User: What is the target?

Advisor: It is a DUF6575 domain-containing protein from Bacteroidota.

User: Here is its sequence: MKIFLSVLETLIWHDIPQLFLAKDSVGGLYLGLAVEHTDEFPRYITVAISPARLHQLRSAQIDLYSVFAHPEMGTWLQITALEDDRAVAEPISGLDKLPDQWLPTPGEFIPPQPLLRPEAFEAVKVASIAKEAGMNPSLLRQYLSGAKRPSPEQVRRVQEALHSVARRLLEVRFV

The starting design is a 76-residue minibinder: MRRRRYIYSEIRRALRRMSEEEREEFLRRLERKARRQGISVEAAYEVVDKIENGVRIPFSIKRYEILEAAKELLEE

The predicted pose of the binder on its target:
């Protein structure tokens, strides 16, 4: 039986979606994990997950192994088609447990994602953005290096500053 | 489903085509890149081994940096 999934969020990205969140037609949540890398296309496995367990995972209260080794609901599905934000999943026949090479390592969590990506600042001066955001330049550099973690409000302020500078750049004219 | 090549498959294919001598030279260059980036040689070998075998790589920023370094070496 095929299950149709809509991708909601890519939780880990590196070159391809490594871990993604999706939903079925009735709002059931699923996690998709790239478990093998072939010469052409990664193999993806999915598990159903409750919102409560997803929160535990995202807050590092449980590891990826716990989520994939023992599905909370149902069984493992394999992705047979993936295009844009849509996926088709099907049960894997006769599978009592995942192969060890597909399983996350016990103690493996979703790695910290940089809240502020240094790549976004390649074309602008950090000091200029810090001034625009009303923020100490040294503090912004610490956020960019990962030495300190900004609050969600501080992230929003930096994003607004980048947008403000971008709008001014679009208005530049030379006579 | 058709997909463009991705970094994992590019590295894996290249490693599988190497002679033992080419592989040793590649690993020496990767070690030098890893050391410049503050990444352990053991982590670099782990990543290469997993890629050769098509096995998933545990998520970490350091491992992703090794993959990028490997791709750069294959392009030069």
């Amino acid at each position: 039986m095929k299950i149709f999934l809509s991708v909601l969020e890519t939780l880990i990205w590196h070159d391809i979606p490594q871990l993604f969140l999706a939903k079925d037609s009735v709002g059931g949540l699923y996690l998709g994990l790239a478990v093998e890398h072939t010469d052409e296309f990664p193999r993806y496995i999915t598990v159903a997950i409750s919102p409560a367990r997803l929160h535990q995972l995202r807050s590092a209260q449980i590891d990826l192994y716990s989520v994939f080794a023992h599905p909370e609901m149902g069984t493992w599905l394999q992705i047979t088609a993936l295009e844009d934000d849509r996926a088709v999943a099907e049960p894997i026949s006769g599978l009592d447990k995942l192969p060890d090479q597909w399983l996350p390592t016990p103690g493996e969590f979703i790695p910290p994602q940089p809240l502020l990506r240094p790549e976004a600042f390649e074309a602008v001066k950090v000091a200029s953005i810090a001034k625009e955001a009303g923020m100490n330049p040294s503090l912004l550099r610490q956020y960019l290096s990962g030495a300190k973690r900004p609050s969600p409000e501080q992230v929003r302020r930096v994003q607004e500053a980048l947008h403000s500078v971008a709008r001014r750049l679009l208005e530049v004219r030379f006579v | 489903m058709r997909r463009r090549r991705y970094i994992y498959s590019e590295i894996r294919r290249a490693l599988r085509r190497m002679s033992e001598e080419e592989r040793e030279e590649f690993l020496r260059r990767l070690e030098r890149k890893a050391r410049r980036q503050g990444i352990s040689v053991e982590a670099a070998y782990e990543v290469v081994d997993k890629i050769e075998n098509g096995v998933r790589i545990p998520f970490s920023i350091k491992r992703y940096e090794i993959l990028e370094a490997a791709k750069e070496l294959l392009e030069e």

Where does it sit?

Advisor: It covers the target's loops around H14 and H37 to P42, along with neighbouring strands. The site mixes acidic residues (D15, D39, E108) with hydrophobic ones (I12, L33, L64, P111). Every structure and outcome here comes from computed predictions, not measurements.

User: Is the design with L to I at binder position 67 predicted to bind more strongly?

Advisor: Yes, it appears to, and the mutation is carried forward. Both side chains rest against target H14 from helix 4, while binder Y8 loses some packing with target Q18. Isoleucine's shape may fit better, but the contacts don't explain the gain.

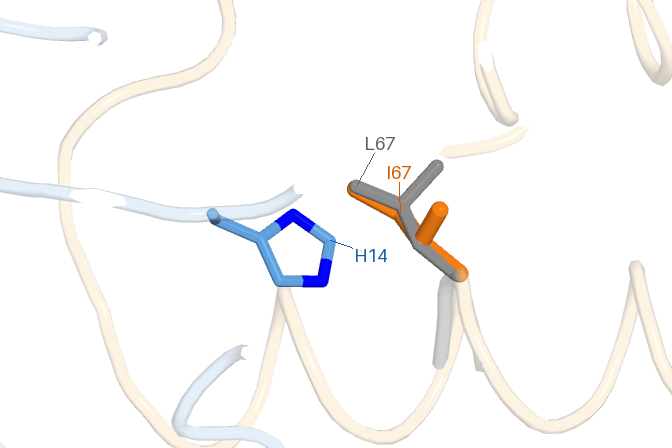
L to I at position 67 beside target H14, with the old binder overlaid on the new pose, the old side chain gray, the new orange and the target blue. The close-ups each come from a single predicted structure, whose polar contacts are dashed; only those that persist from model to model count as bonds in the text.

User: Describe how E to R at position 72 compares with the best design so far.

Advisor: Predicted binding is about the same, so E72 stays. Neither side chain holds a steady contact with the target from this part of helix 4, which probably explains why reversing the charge matters little.

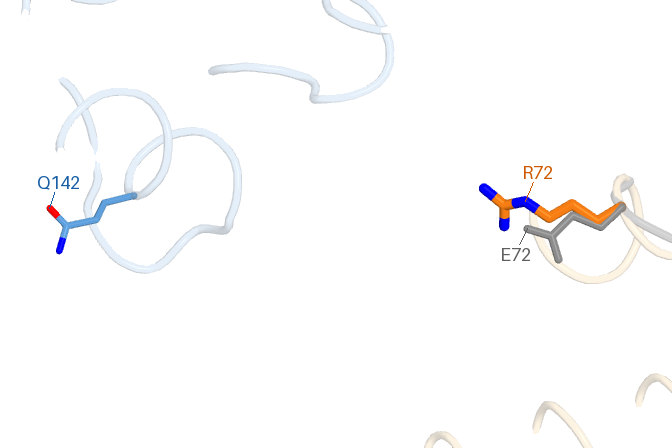
E to R at position 72, shown with target Q142.

User: True or false: Y to F at position 6 would favor binding.

Advisor: False; predicted binding is essentially unaffected, and Y6 stays. Either ring in this binder loop nestles against target I16, E40, F41 and P42, suggesting that the hydroxyl is dispensable in this design.

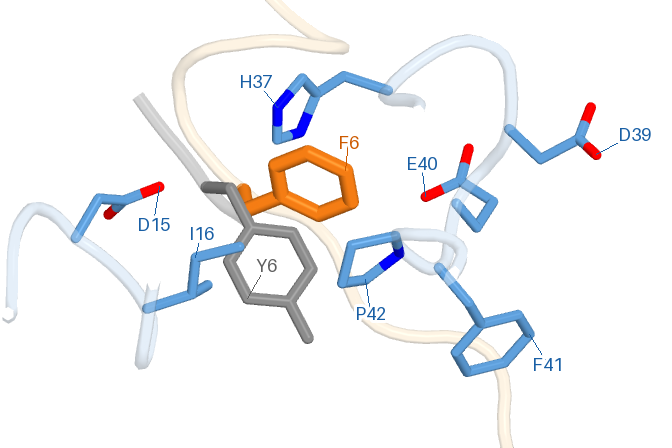
Y to F at position 6 among target I16, E40, F41 and P42.

User: Does Y to D at position 8 give better predicted affinity?

Advisor: No, predicted affinity is far poorer, so Y8 stays. From helix 1, tyrosine hydrogen-bonds to target H14 and Q18 and lies against H14 and H37. Aspartate loses these contacts and puts a negative charge near target D15, probably adding repulsion.

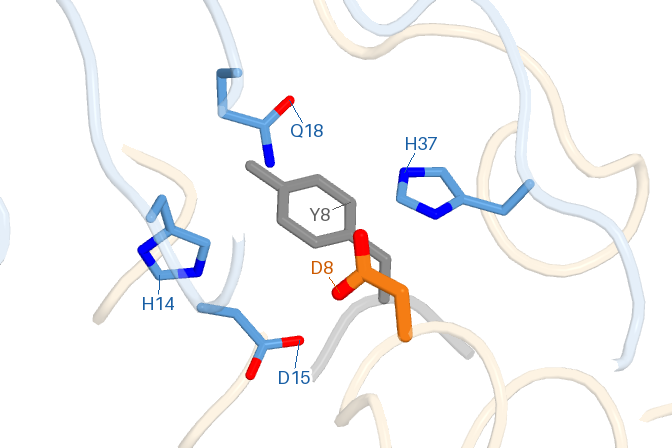
Y to D at position 8 with target H14, D15, Q18 and H37.

User: Should a design combining Y to W at position 8, R to E at 12, I to V at 61 and E to D at 72 be avoided?

Advisor: Yes, predicted binding drops sharply, and none is kept. Binder W8 retains the hydrogen bond to target H14 but not Q18, and binder E12 loses the salt bridge to target D39. Binder V61 settles against target G146 and A147, and binder D72 pairs with target R141, apparently without compensating. No single mutation can be blamed.

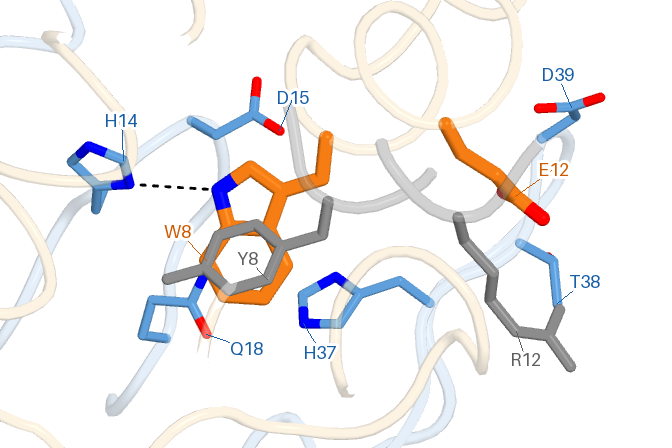
Y to W at position 8 and R to E at 12, with target H14, Q18 and D39.

User: Is a design with R to P at position 2, Y to F at 6, E to F at 65 and E to L at 68 predicted to bind more strongly?

Advisor: No, it is predicted to bind far more weakly and is dropped. Its placement is too uncertain to read new contacts. Previously, binder R2 grazed target E40, binder E65 touched target A147, and binder E68 hydrogen-bonded to target H14, which leucine's side chain cannot do. F6 was neutral alone, so suspicion falls on the other mutations or the combination.

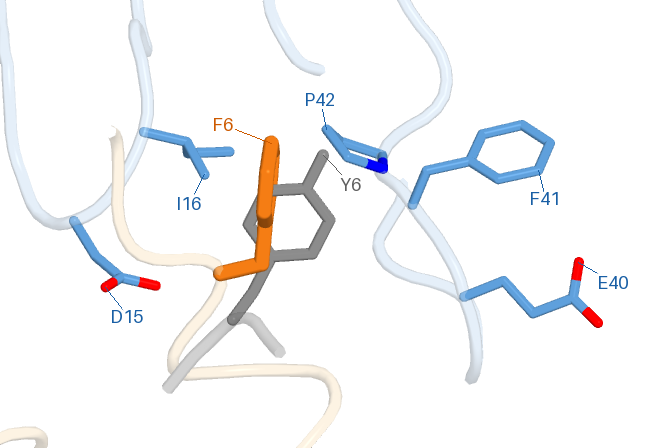
Y to F at position 6, overlaid on the earlier pose, with target I16, F41 and P42.

User: How does R to Y at position 12 compare with the best design so far?

Advisor: It binds more tightly in the prediction and is carried forward. This helix 1 position trades a salt bridge with target D39 for packing against target T38. Binder Y6 also gains a hydrogen bond to target H37, and binder R56 a backbone bond to target V35. A broad ring may seat this region better than a flexible charged chain.

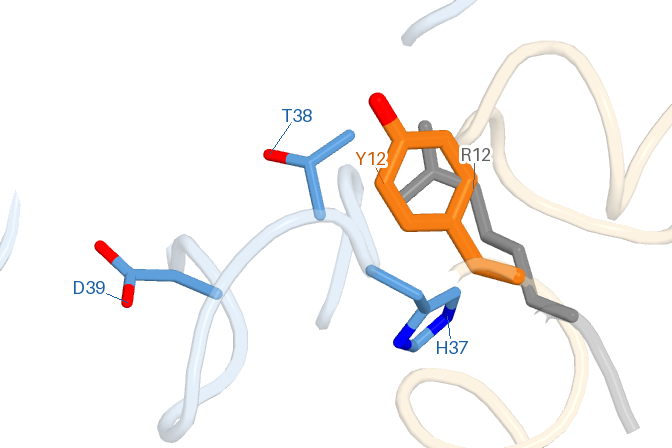
R to Y at position 12 beside target H37, T38 and D39.

User: True or false: combining R to T at position 13, F to Y at 59, Y to M at 64 and I to S at 67 would favor binding.

Advisor: False; it is predicted to disfavor binding and is set aside. The pose shifts, and binder loop residue 59 loses target Q18, L33 and L64, plus its backbone bond to E108. Binder M64 still meets target H14, but binder S67 hardly reaches it, and binder T13 makes no lasting contact. Added polarity may disturb the packing, though the mutations cannot be separated.

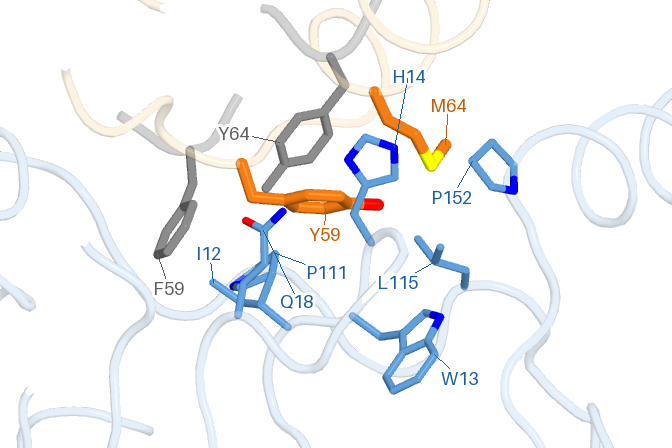
F to Y at position 59 and Y to M at 64, with target I12, H14 and P111.

User: Does V to I at position 55 give better predicted affinity?

Advisor: No, predicted affinity is about equal, so V55 stays. Both loop residues lean on target Q101. Nearby backbone bonds to target V35 and H37 give way to one with Q101, with no apparent net benefit.

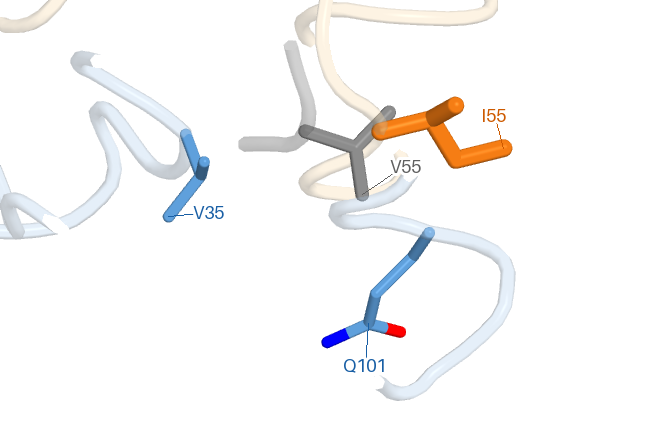
V to I at position 55 with target V35 and Q101.

User: Should S to D at position 9 be avoided?

Advisor: Yes, predicted binding falls steeply, so S9 stays. This helix 1 serine hydrogen-bonds to the backbone of target D39. Aspartate still touches D39 but loses that bond, and two neighbouring acids probably repel. Binder Y6 also loses its hydrogen bond to target H37.

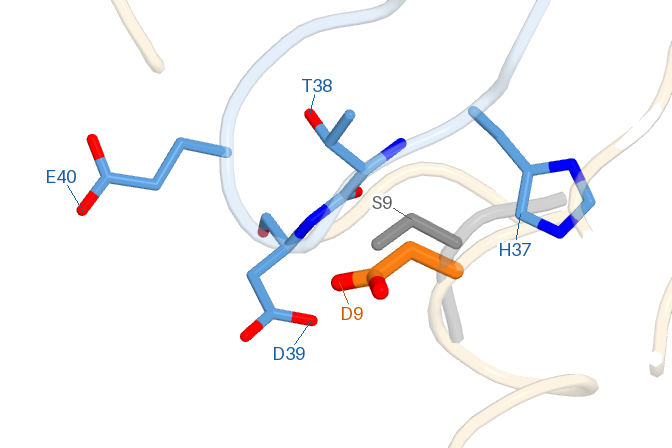
S to D at position 9 beside target T38, D39 and E40.

User: Is the design with E to D at position 68 predicted to bind more strongly?

Advisor: No, it appears comparable, and E68 stays. The shorter acid on helix 4 loses contact with target S145 but keeps the hydrogen bond to target H14, which may be the more important interaction.

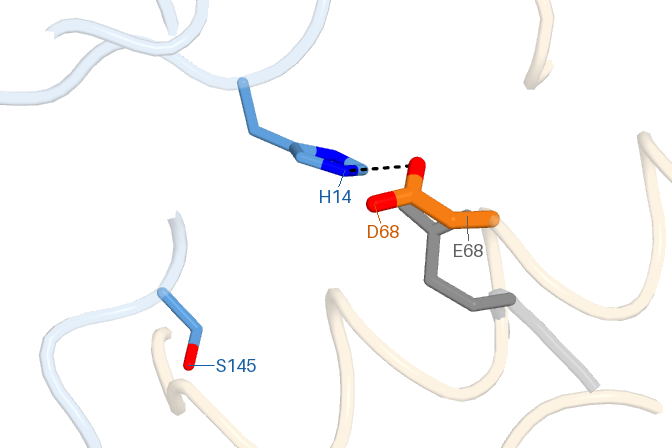
E to D at position 68 with target H14 and S145.

User: Describe how a design fares with Y to I at position 6, V to N at 55, F to W at 59 and I to L at 61.

Advisor: It is predicted to bind more weakly than the best design so far and is dropped. Binder I6 loses the ring's contacts, and binder W59 keeps target I12 and P111 but leaves Q18, L33 and L64. Binder N55 still meets target Q101, while binder L61 only skims target A147 and its neighbours. Lost packing is a plausible cause, though no mutation is isolated.

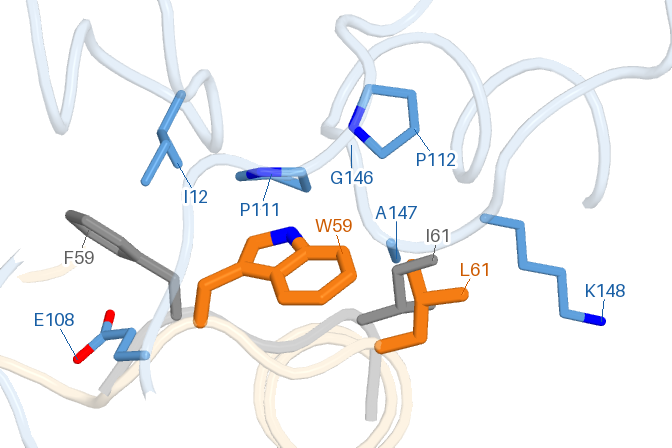
F to W at position 59 and I to L at 61, with target I12, P111 and A147.

User: True or false: I to Q at position 7 would favor binding.

Advisor: False; predicted binding weakens, so I7 stays. Both residues, at the start of helix 1, touch target D15 and hydrogen-bond to it through their backbone. The contacts leave this loss unexplained.

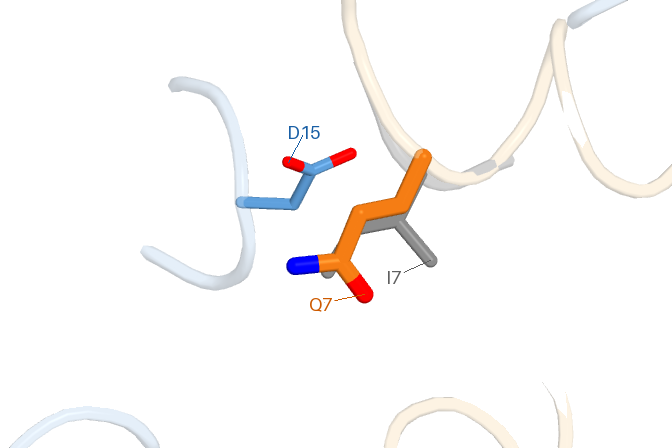
I to Q at position 7 beside target D15.

User: Does combining Y to T at position 6, Y to F at 8, Y to R at 12 and I to P at 61 give better predicted affinity?

Advisor: No, predicted affinity is poorer, and none is kept. Binder T6 retains only target I16, and binder F8 lacks the hydrogen bonds to target H14 and Q18. Binder R12 still contacts target T38, adding a bond to its backbone, while binder P61 withdraws from target A147. Losing the tyrosines probably matters, but their shares are unknown.

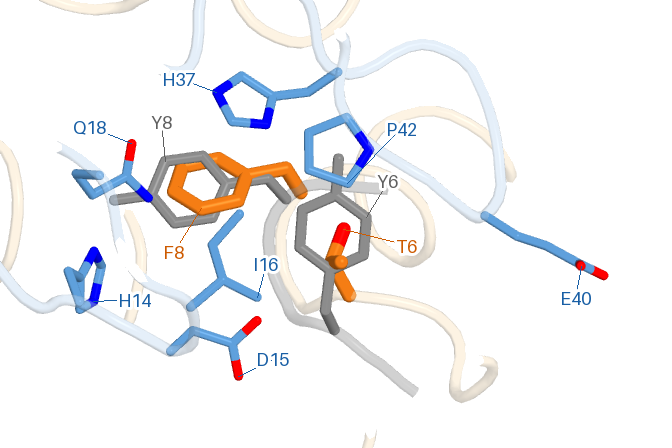
Y to T at position 6 and Y to F at 8, with target H14, I16, Q18 and H37.

User: Should a design combining A to D at position 43, I to P at 61, K to N at 62 and Y to F at 64 be avoided?

Advisor: No, it boosts predicted binding, and all four are carried forward. On helix 4, binder Y64 touched only target H14, whereas F64 also reaches target I12 and bonds to H14 through its backbone. Binder P61 sits more loosely by target A147 than isoleucine did, and positions 43 and 62 make no steady target contact before or after. F64 offers the most visible explanation, but cannot be credited alone.

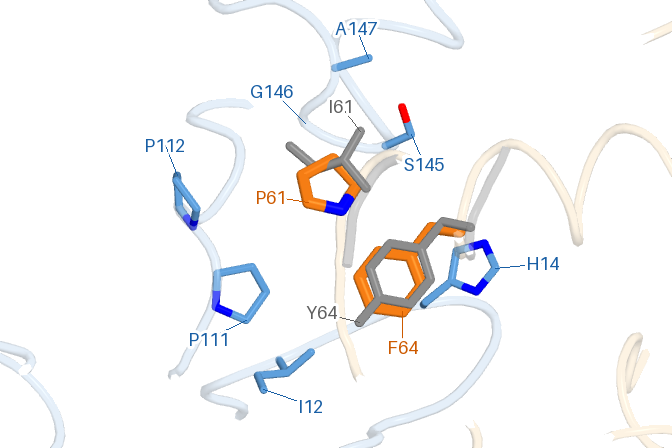
Y to F at position 64 and I to P at 61, with target I12, H14, P111 and A147.

User: Is a design with R to Q at position 4, V to I at 55, F to L at 59 and E to D at 68 predicted to bind more strongly?

Advisor: No, it appears comparable, so the best design so far stands. Binder L59 loses target I12, L33 and L64 but keeps Q18, P111 and the backbone bond to E108. Binder Q4 stays peripheral, and binder I55 and D68, each neutral alone earlier, keep their partners. A smaller hydrophobic residue at 59 seems tolerable in this company.

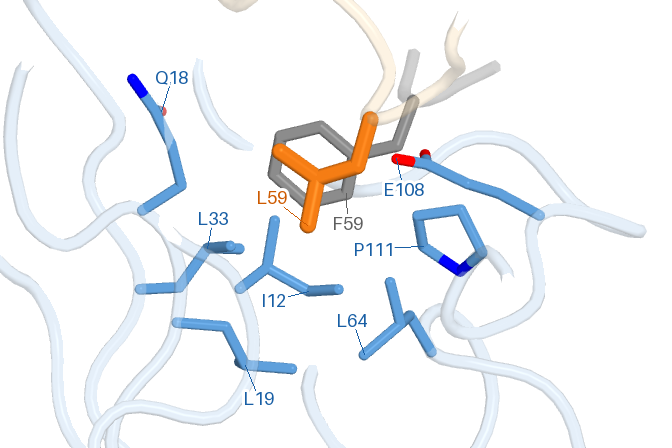
F to L at position 59 among target I12, Q18, L33, L64 and P111.

User: How does Y to Q at position 12 compare with the best design so far?

Advisor: It is predicted to bind more weakly, so Y12 stays. Tyrosine rests against target T38, whereas glutamine only brushes target H37 and T38. This supports the inference that the ring supplies useful packing.

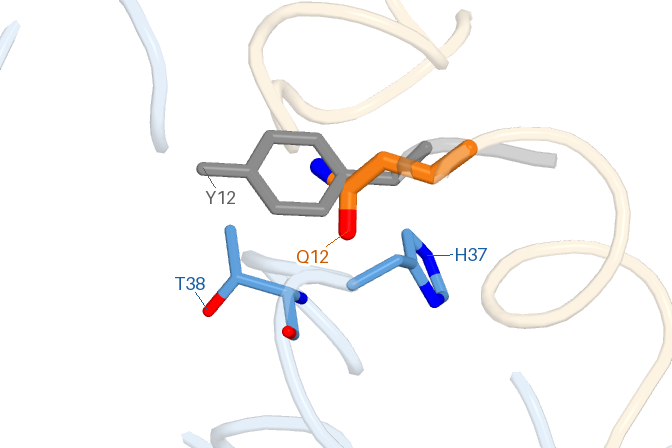
Y to Q at position 12 beside target H37 and T38.

User: Which design is best overall?

Advisor: It carries R to Y at position 12, A to D at 43, I to P at 61, K to N at 62, Y to F at 64 and L to I at 67. It is predicted to bind far better than the start, with a confidently modelled interface.

Its sequence is: MRRRRYIYSEIYRALRRMSEEEREEFLRRLERKARRQGISVEDAYEVVDKIENGVRIPFSPNRFEIIEAAKELLEE

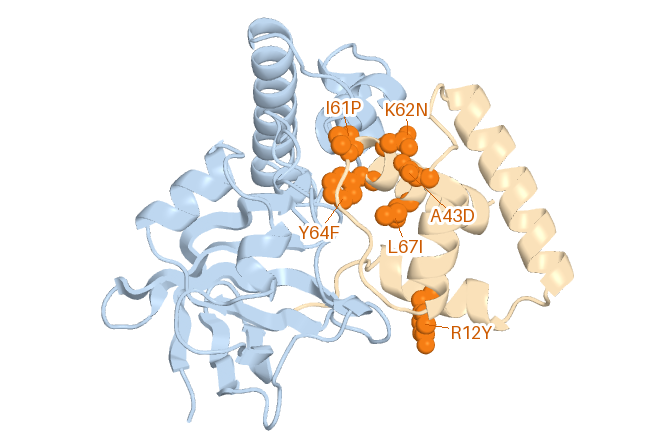
The whole final complex, with the target pale blue, the binder pale orange and side chains that differ from the start as orange spheres.

User: What does this target want from a binder?

Advisor: The predictions favor aromatic residues in and just before helix 1: tyrosine or phenylalanine at 6 against target I16 and P42, tyrosine at 8 bonding to target H14 and Q18, and tyrosine at 12 against target T38. They also prefer isoleucine over glutamine at 7, and serine at 9 bonding to the backbone of target D39.

On helix 4, they favor surrounding target H14 with hydrophobic I67 and F64, the latter supported only in combination, plus either acid at 68. In the preceding loop, binder G54 and R56 make backbone bonds to the target, R56 pairs with target E108, and position 59 suits phenylalanine or perhaps leucine. The swaps tried alone at 55 and 72 matter little.

Above all, the predictions disfavor aspartate at binder positions 8 and 9, next to target D15 and D39. They also disfavor glutamine at 12, and combinations that remove the ring at 6 or put tyrosine or tryptophan at 59.